Designing a minibinder against a Tlde1 domain-containing protein

The surface the binder covers is a set of strands and adjoining loops on a Tlde1 domain-containing protein from Gammaproteobacteria. The 65-residue minibinder meets it with its second and third helices and the loop between them. Every structure and every effect on binding described here comes from computation, not experiment.

Target sequence: MRLIFSIQKQKLIITTPAWAAVLNATSGRDKCMNNSSEECLSQSWHGPIPIGEYFINPRELSDPNIFGDILRNFRPDSPGDWGSFRIRIHAKEDTETHGRDNFFLHGGSVEGSAGCIDVGGGLFGSQHLNNLLTAIRMSKHAIDLEVISE

Starting binder sequence: DEEKKKFKKEIKKYYEELEKLELSKFTRHILRRFFIYLKTTDSTVEQGKNSFKSFLKVLEELKND

Predicted complex (target, then binder):
């Protein structure tokens, strides 16, 4: 399984051995929201997640609403209640983070920190999000995440 | 196994045809990364075909950007 996030396109691309999908996603705050300029990427509290190579550890997935997620597999047309989830994003050694840390991939309507990837609601959101969470839970290895400008 | 090798050869030919299209830098990058992933992943031929089929839908959606 592999993830690619484009800051300017506002897309999270999901590739698995059996399927691929795209989710709408955002990173950054205020004037730096979805802004991959060098000025924004260096800002700890406003900049989006920096461009580079990252990974997530499936065992670090925090999903306090797991029963809601299971029920949505049976009712995929339930929009708007995605279940909150959070997983830490780890920078690989050669990724320039400008001394920044505490990056997370998270979902739901709760506003995250500027350096998080927030997977918000699209028309395909609940089904693709549930499939993403299932794929993360089933993964036995670290999942690569590439962050690109466009 | 021979079935997987044949499938991966077929996917490579299809990738070469897609590379001939006028694609944005973003779409071309996603296409290249998908092909690398599909070539290196351990999946059944049926899984790989389904992944590729759904990826074509992803490409269609990305053309709107």
């Amino acid at each position: 399984m592999r993830l690619i996030f484009s800051i300017q396109k506002q897309k999270l691309i999901i590739t698995t051995p059996a399927w691929a999908a795209v989710l709408n996603a955002t990173s950054g705050r205020d004037k730096c929201m979805n802004n991959s300029s060098e000025e924004c990427l260096s800002q700890s509290w406003h900049g989006p997640i920096p461009i580079g190579e990252y990974f997530i550890n499936p065992r670090e997935l925090s999903d306090p609403n797991i029963f809601g997620d299971i029920l949505r597999n049976f009712r995929p047309d339930s929009p708007g209640d995605w279940g909150s989830f959070r997983i830490r994003i780890h920078a690989k050694e050669d990724t320039e983070t400008h001394g920044r840390d505490n990056f997370f991939l998270h979902g739901g309507s709760v506003e995250g920190s500027a350096g998080c990837i927030d997977v918000g609601g699209g028309l395909f959101g609940s089904q693709h999000l549930n499939n993403l969470l299932t794929a993360i839970r089933m993964s036995k290895h670290a999942i690569d995440l590439e962050v690109i400008s466009e | 196994d021979e079935e997987k090798k044949k499938f991966k050869k077929e996917i490579k030919k299809y990738y070469e045809e897609l590379e001939k299209l006028e694609l944005s830098k973003f779409t071309r990058h996603i296409l290249r990364r998908f092909f690398i992933y599909l070539k290196t992943t351990d999946s059944t031929v049926e899984q790989g075909k389904n992944s590729f089929k759904s990826f074509l839908k992803v490409l269609e959606e990305l053309k709107n950007d």

Each round makes replacements in the binder and compares the variant with the reference, the best design up to that point.

Round 1. Is tighter or looser binding predicted after Phe34His and Phe55Ser? Result: Looser. In helix 2, His34 keeps the phenylalanine's contact with target Thr15, but in helix 3 the small Ser55 only grazes target Ala20, which Phe55 rests against. Both replacements make the interface more polar, a plausible cost, though their effects cannot be separated.

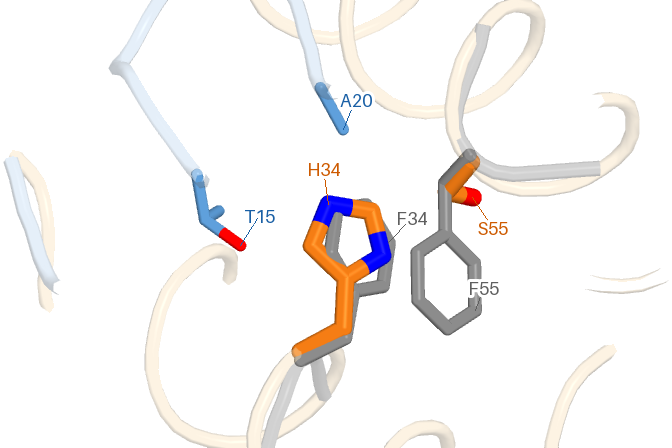
Phe34His and Phe55Ser beside target Thr15 and Ala20, with old side chains gray, new ones orange and target residues blue. These views use one predicted model apiece and draw its polar contacts as dashes; the description keeps to bonds found in a majority of the models.

Round 2. Evaluate Tyr37Ala: is it a better, worse or equivalent binder in the model? Result: Far worse, with no dependable placement on the target. Tyr37, in helix 2, hydrogen-bonds to the backbone of target Met1 and lies against Met1, Arg2, Thr15, Thr16 and Pro17. Alanine has neither the ring nor the hydroxyl, so it probably removes an anchor.

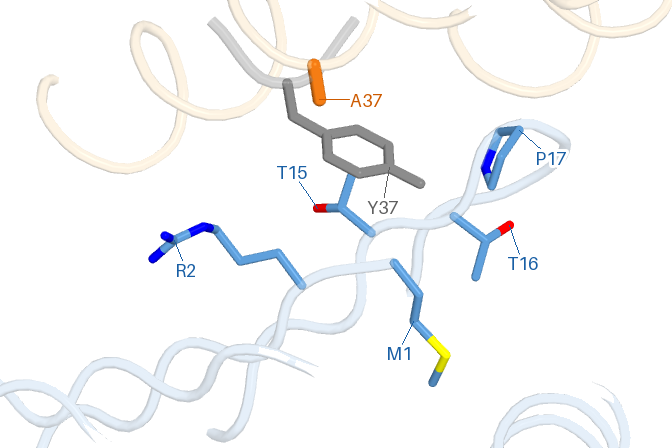
Tyr37Ala with target Met1, Arg2, Thr15, Thr16 and Pro17.

Round 3. If Phe26Lys went into the binder, would the modelled complex be more or less stable? Result: Much less stable, and the binder's position becomes uncertain. Phe26, in helix 2, sits among target Ser6, Lys9, Ile148 and Glu150. A flexible, charged lysine likely fills this site poorly, and it may be repelled by target Lys9.

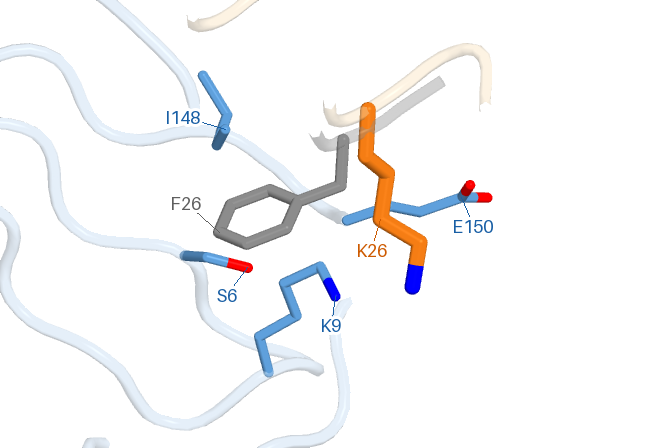
Phe26Lys among target Ser6, Lys9, Ile148 and Glu150.

Round 4. Is the Ser54Thr variant predicted to bind more tightly than the reference? Result: Yes, more tightly. This helix 3 position keeps its contact with target Ala20 and its hydrogen bond to that residue's backbone, and now also reaches target Trp19. Binder Asn50 gains a hydrogen bond to the backbone of target Ala18. Threonine seems to help by adding a methyl group while retaining the hydroxyl, and it is carried forward.

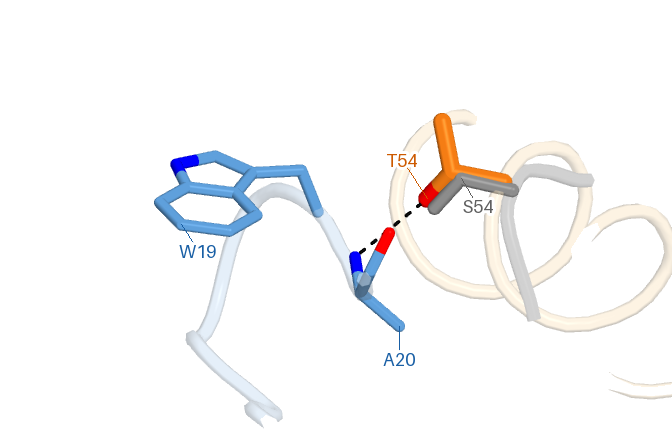
Ser54Thr next to target Trp19 and Ala20.

Round 5. Is binding expected to be tighter or looser after Ser51Val? Result: Neither, really. Valine, in helix 3, loses the serine's hydrogen bond to the backbone of target Thr16, but keeps the backbone-to-backbone bond with target Ala18 and the contacts with Ala18 and Trp19. Binder Ser43 gains a hydrogen bond to the backbone of target Pro17, perhaps in compensation. The reference keeps Ser51.

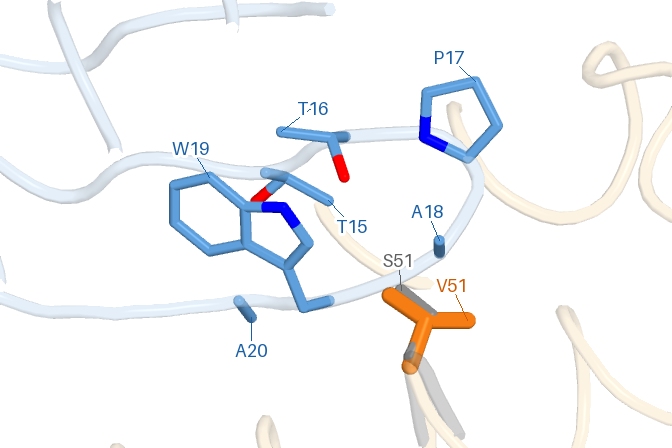
Ser51Val beside the target stretch from Thr15 to Ala20.

Round 6. Evaluate Lys25Asn with Tyr37Trp: better, worse or equivalent in predicted binding? Result: Far worse, and no convincing complex emerges. Binder Lys25 only brushes target Glu150, whereas Tyr37 is extensively engaged. Tryptophan is bulkier and lacks the hydroxyl suited to the backbone of target Met1, making it the likelier cause, although the pair leaves that unproven.

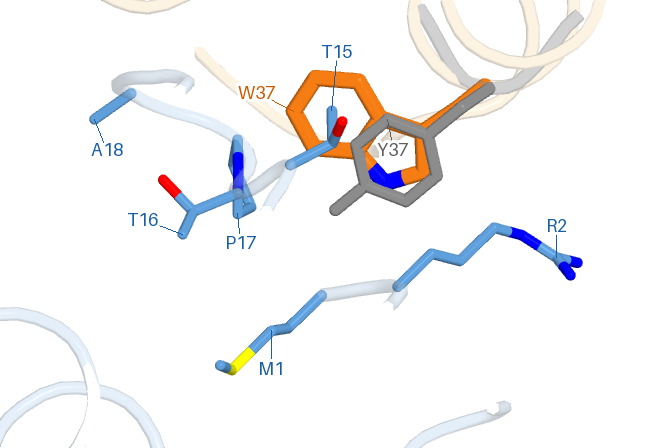
Tyr37Trp, laid onto the earlier design's pose, with target Met1, Arg2 and Thr15 to Ala18.

Round 7. With Gln47Phe and Val58Trp in the binder, would the computed complex be more or less stable? Result: Much less stable, with no reliable binding arrangement. In helix 3, Gln47 rests on target Ala18, and Val58 on target Ala20, Ala21 and Val22. Large rings may not fit where the helix lies so close to the target, but either replacement could be responsible.

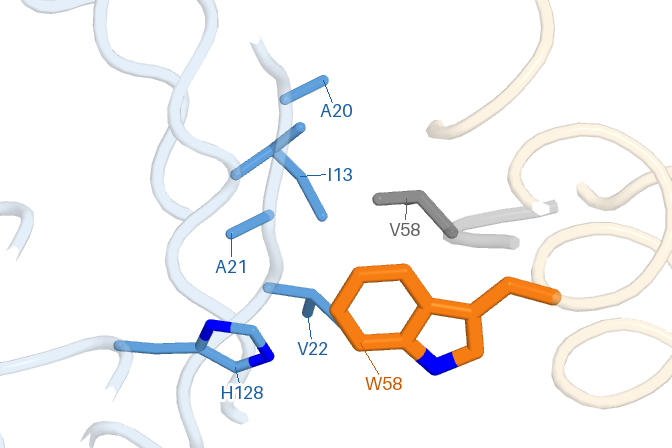
Val58Trp, laid onto the earlier design's pose, near target Ile13, Ala20, Ala21, Val22 and His128.

Round 8. Does the model have the Ser43Glu variant binding more tightly than the reference? Result: No, far less tightly, and it cannot place the binder with confidence. Ser43, in the binder's loop, touches target Pro17. Glutamate may be bringing a charge against a largely nonpolar target loop with nothing to neutralize it.

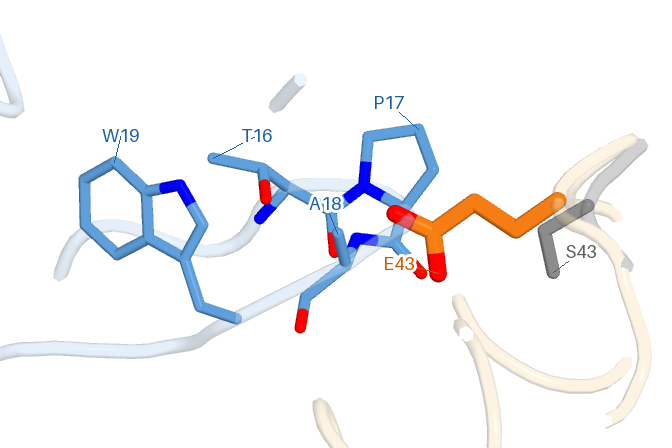
Ser43Glu, laid onto the earlier design's pose, beside target Thr16, Pro17, Ala18 and Trp19.

Round 9. Tighter or looser predicted binding after Thr41Asp and Glu61His? Result: Much looser. Asp41, in the binder's loop, meets target Pro17 more fully than threonine does. His61, in helix 3, keeps the contact with target Val22 and adds a hydrogen bond to target Lys11. Binder Tyr37, however, loses touch with Pro17. An acid beside that proline may again be unwelcome, but the contacts do not account for so large a drop.

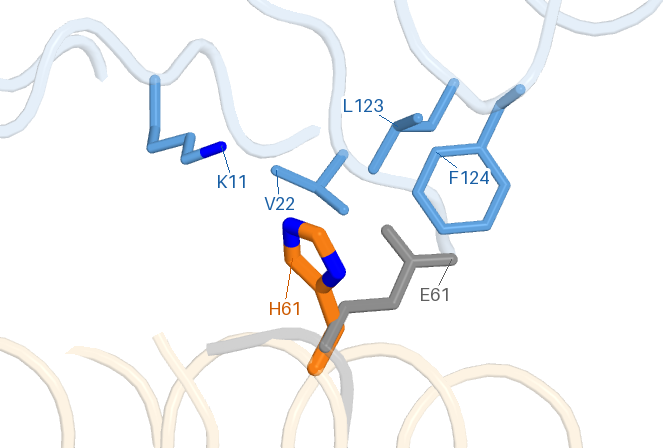
Glu61His with target Lys11, Val22, Leu123 and Phe124.

Round 10. Evaluate His29Tyr: does it compute as a better, worse or equivalent binder? Result: Better. In the reference, His29 of helix 2 offers just a hydrogen bond to target Glu146. Tyrosine preserves that bond and also lays its ring against target Glu146 and Ile148, so the gain probably comes from covering more surface. Tyr29 joins Thr54 in the reference.

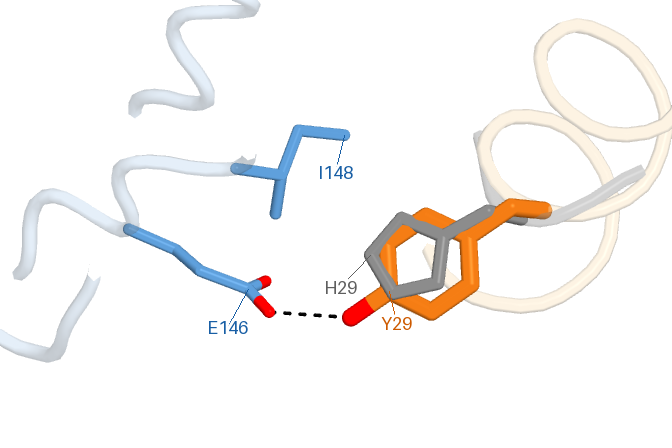
His29Tyr beside target Glu146 and Ile148.

Round 11. If Leu38Met and Ser43Phe went in, would the predicted complex be more or less stable? Result: About equally stable. Neither leucine nor methionine at binder position 38 holds a steady contact with the target. Phe43 has only a glancing contact with target Pro17, while binder Thr41 settles against it. Tolerance of a ring here suggests that bulk alone does not explain the Ser43Glu result. Neither replacement is kept.

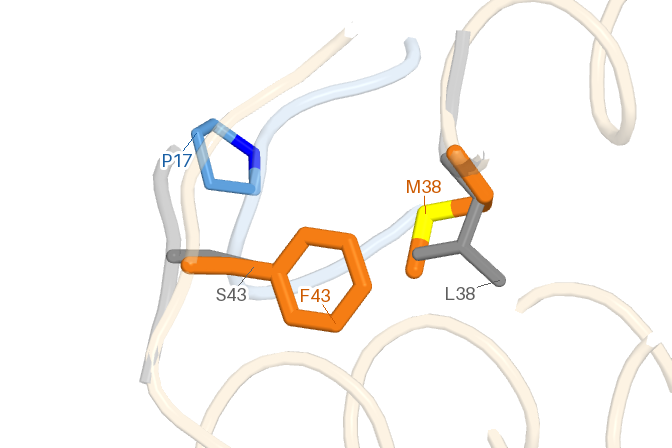
Ser43Phe and Leu38Met, shown with target Pro17.

Round 12. Is the variant with Phe26Lys and Tyr37Ser expected to bind more tightly than the reference? Result: No, far less tightly, with no trustworthy position on the target. Gone are the ring at 26, which by now also touches target Lys11, and the ring at 37 that spans target Met1 to Pro17. This agrees with rounds 2 and 3, and serine's hydroxyl is presumably too close to the helix to stand in for tyrosine's.

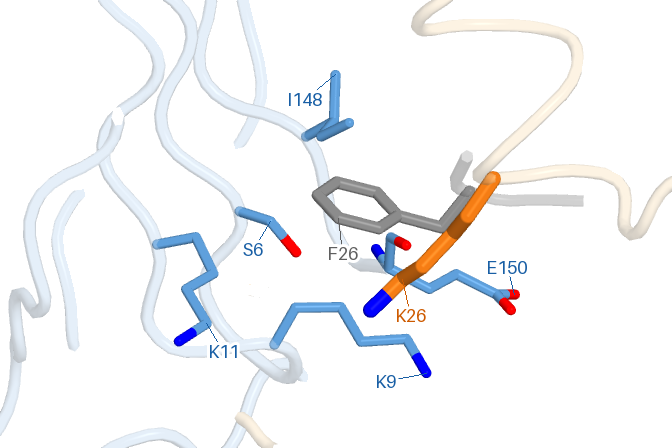
Phe26Lys, laid onto the earlier design's pose, among target Ser6, Lys9, Lys11, Ile148 and Glu150.

Round 13. Is modelled binding tighter or looser after Phe34Trp and Thr41Ala? Result: Tighter. Trp34 only skims target Thr15 and Ala20, whereas Phe34 sits against Thr15. Ala41 nestles closer to target Pro17 than threonine does, and binder Ser43 gains a hydrogen bond to the Pro17 backbone. Binder Ser51 loses its bond to target Thr16 and its contact with Trp19. A snugger loop may help, but the contacts are mixed and neither replacement can take sole credit. Both are carried forward.

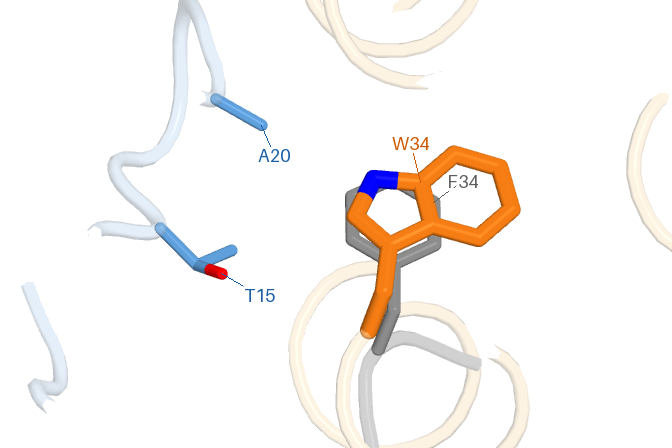
Phe34Trp near target Thr15 and Ala20.

Round 14. Evaluate Arg33Tyr: a better, worse or equivalent binder by prediction? Result: Worse. Arg33, in helix 2, touches target Ile4 and forms a salt bridge with target Glu146, despite the like charge of target Arg2 nearby. Tyrosine hydrogen-bonds to that arginine and contacts Arg2, Ile4 and Thr15, but the salt bridge goes, as does binder Tyr37's contact with Arg2. These losses appear to outweigh relief of the repulsion.

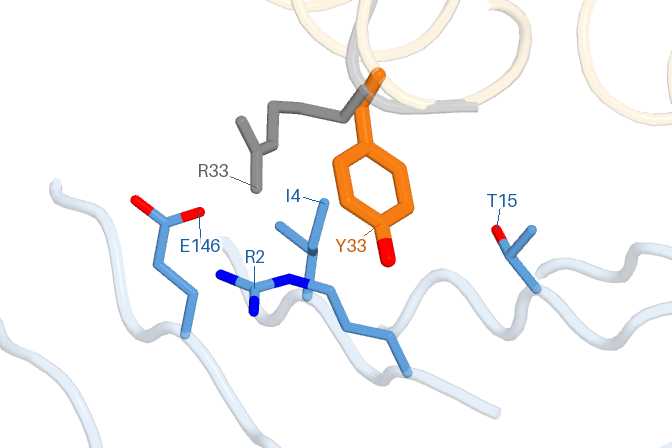
Arg33Tyr with target Arg2, Ile4, Thr15 and Glu146.

Round 15. Would Ser43Phe and Gln47Glu make the modelled complex more or less stable? Result: Less stable. Glu47 meets target Ala18 just as glutamine does. Phe43 still touches target Pro17 but cannot make the backbone hydrogen bond that Ser43 now provides, which may explain why it fares worse than in round 11. Binder Ala41 also parts from Pro17, and binder Val58 from target Val22.

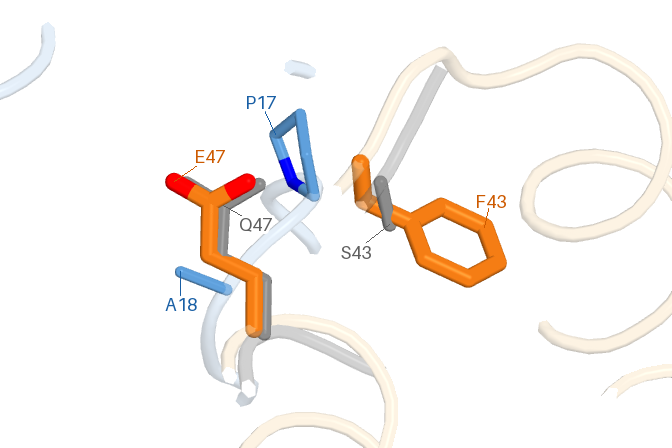
Gln47Glu and Ser43Phe beside target Pro17 and Ala18.

Round 16. Is the variant with Leu38Met and Gln47Glu predicted to bind more tightly than the reference? Result: No, about as tightly. Leu38 grazes target Pro17, and methionine adds only a faint touch of target Thr16. Glu47 stays on target Ala18, while binder Ala41 loses Pro17. The interface changes little, and neither replacement is adopted.

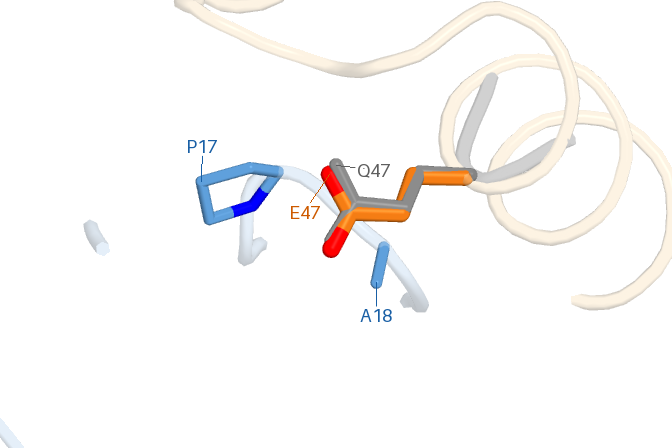
Gln47Glu with target Pro17 and Ala18.

Round 17. Tighter or looser computed binding after Phe26Tyr? Result: Neither, really. Tyrosine keeps the contacts with target Ser6, Lys9 and Ile148 and gives up those with Lys11 and Glu150, while binder Lys25 gains a salt bridge to Glu150. Set beside the lysine variants, this suggests that the aromatic ring is what counts. Phe26 stays.

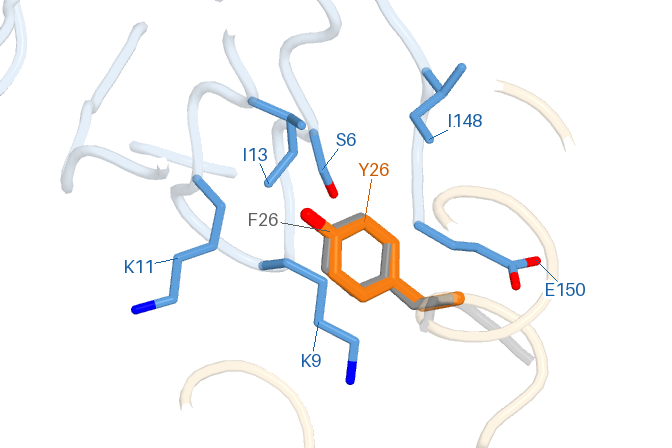
Phe26Tyr among target Ser6, Lys9, Lys11, Ile13, Ile148 and Glu150.

Round 18. Evaluate Ser51Val with Asp65Gln: better, worse or equivalent in the model? Result: Worse. Val51 retains the backbone bond to target Ala18 and adds contact with Trp19. Gln65, at the binder's end, leans on target Lys11, which Asp65 now scarcely reaches. Binder Trp34 and Thr54 gain contact with target Thr15 and Ala20, respectively, but binder Tyr37 and Ala41 both lose Pro17. That loss, or removing a negative charge near Lys11, may be the cost. Ser51Val is neutral in round 5, but on a different reference, so the cause remains open.

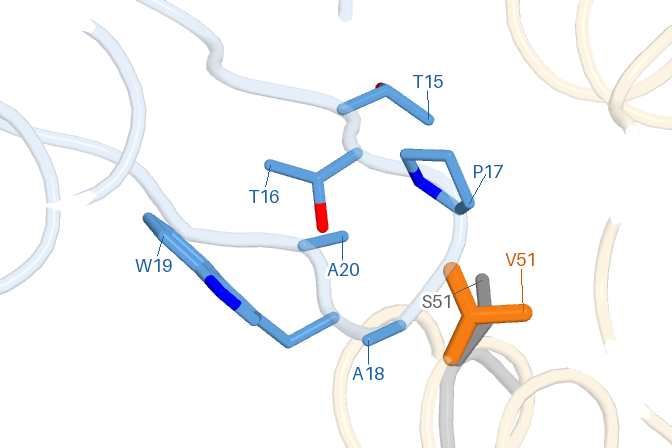
Ser51Val alongside target residues Thr15 to Ala20.

Round 19. If Gln47Glu alone went into the binder, would the predicted complex be more or less stable? Result: About equally stable. Glutamate, similar in shape to glutamine, keeps the contact with target Ala18, though binder Ala41 again loses Pro17. The decline in round 15 therefore probably stems from Ser43Phe, alone or in combination. The reference is unchanged.

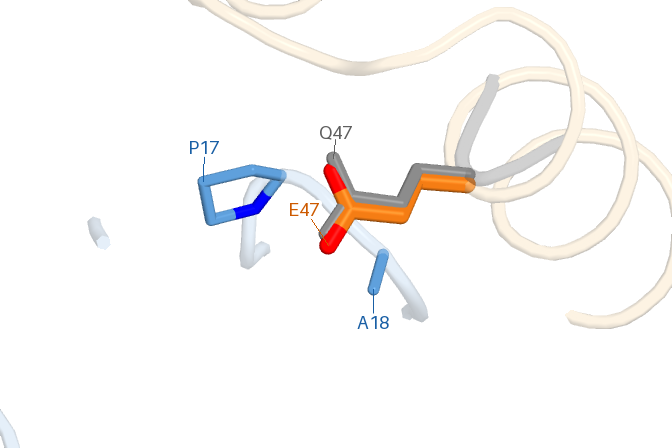
Gln47Glu next to target Pro17 and Ala18.

The best design overall comes from round 13 and carries His29Tyr, Phe34Trp, Thr41Ala and Ser54Thr. It is predicted to bind far better than the starting design, with a confidently modelled interface.

Final binder sequence: DEEKKKFKKEIKKYYEELEKLELSKFTRYILRRWFIYLKTADSTVEQGKNSFKTFLKVLEELKND

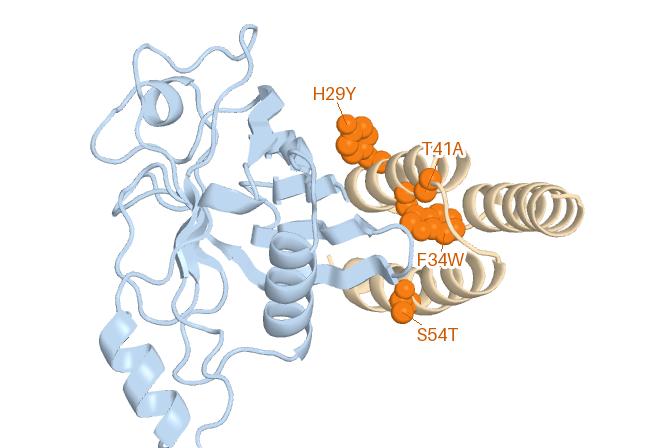
The whole final complex, with the target pale blue, the binder pale orange and side chains that differ from the start as orange spheres.

What does this target want from a binder? On helix 2, the predictions favor phenylalanine or tyrosine at 26, against target Ser6, Lys9 and Ile148, and tyrosine at 37, reaching the backbone of target Met1. They also favor Tyr29 and Arg33, which engage target Glu146 through a hydrogen bond and a salt bridge. Binder Ile30 and Leu62 supply nonpolar contact with target Ile13, though neither is varied.

Around target Pro17, the predictions favor small, uncharged loop residues: Ser43, and Ala41 as introduced together with Trp34. Along target Ala18 to Val22, they favor backbone hydrogen bonds from binder Asn50, Ser51 and Thr54, with Phe55 and Val58 providing nonpolar cover. Positions 38 and 47 tolerate conservative replacements.

The predictions argue against lysine at 26, alanine at 37, tyrosine at 33 and glutamate at 43. On the weaker evidence of paired replacements, they also caution against tryptophan or serine at 37, polar residues at 34 and 55, large rings at 47 and 58, and Asp41 with His61.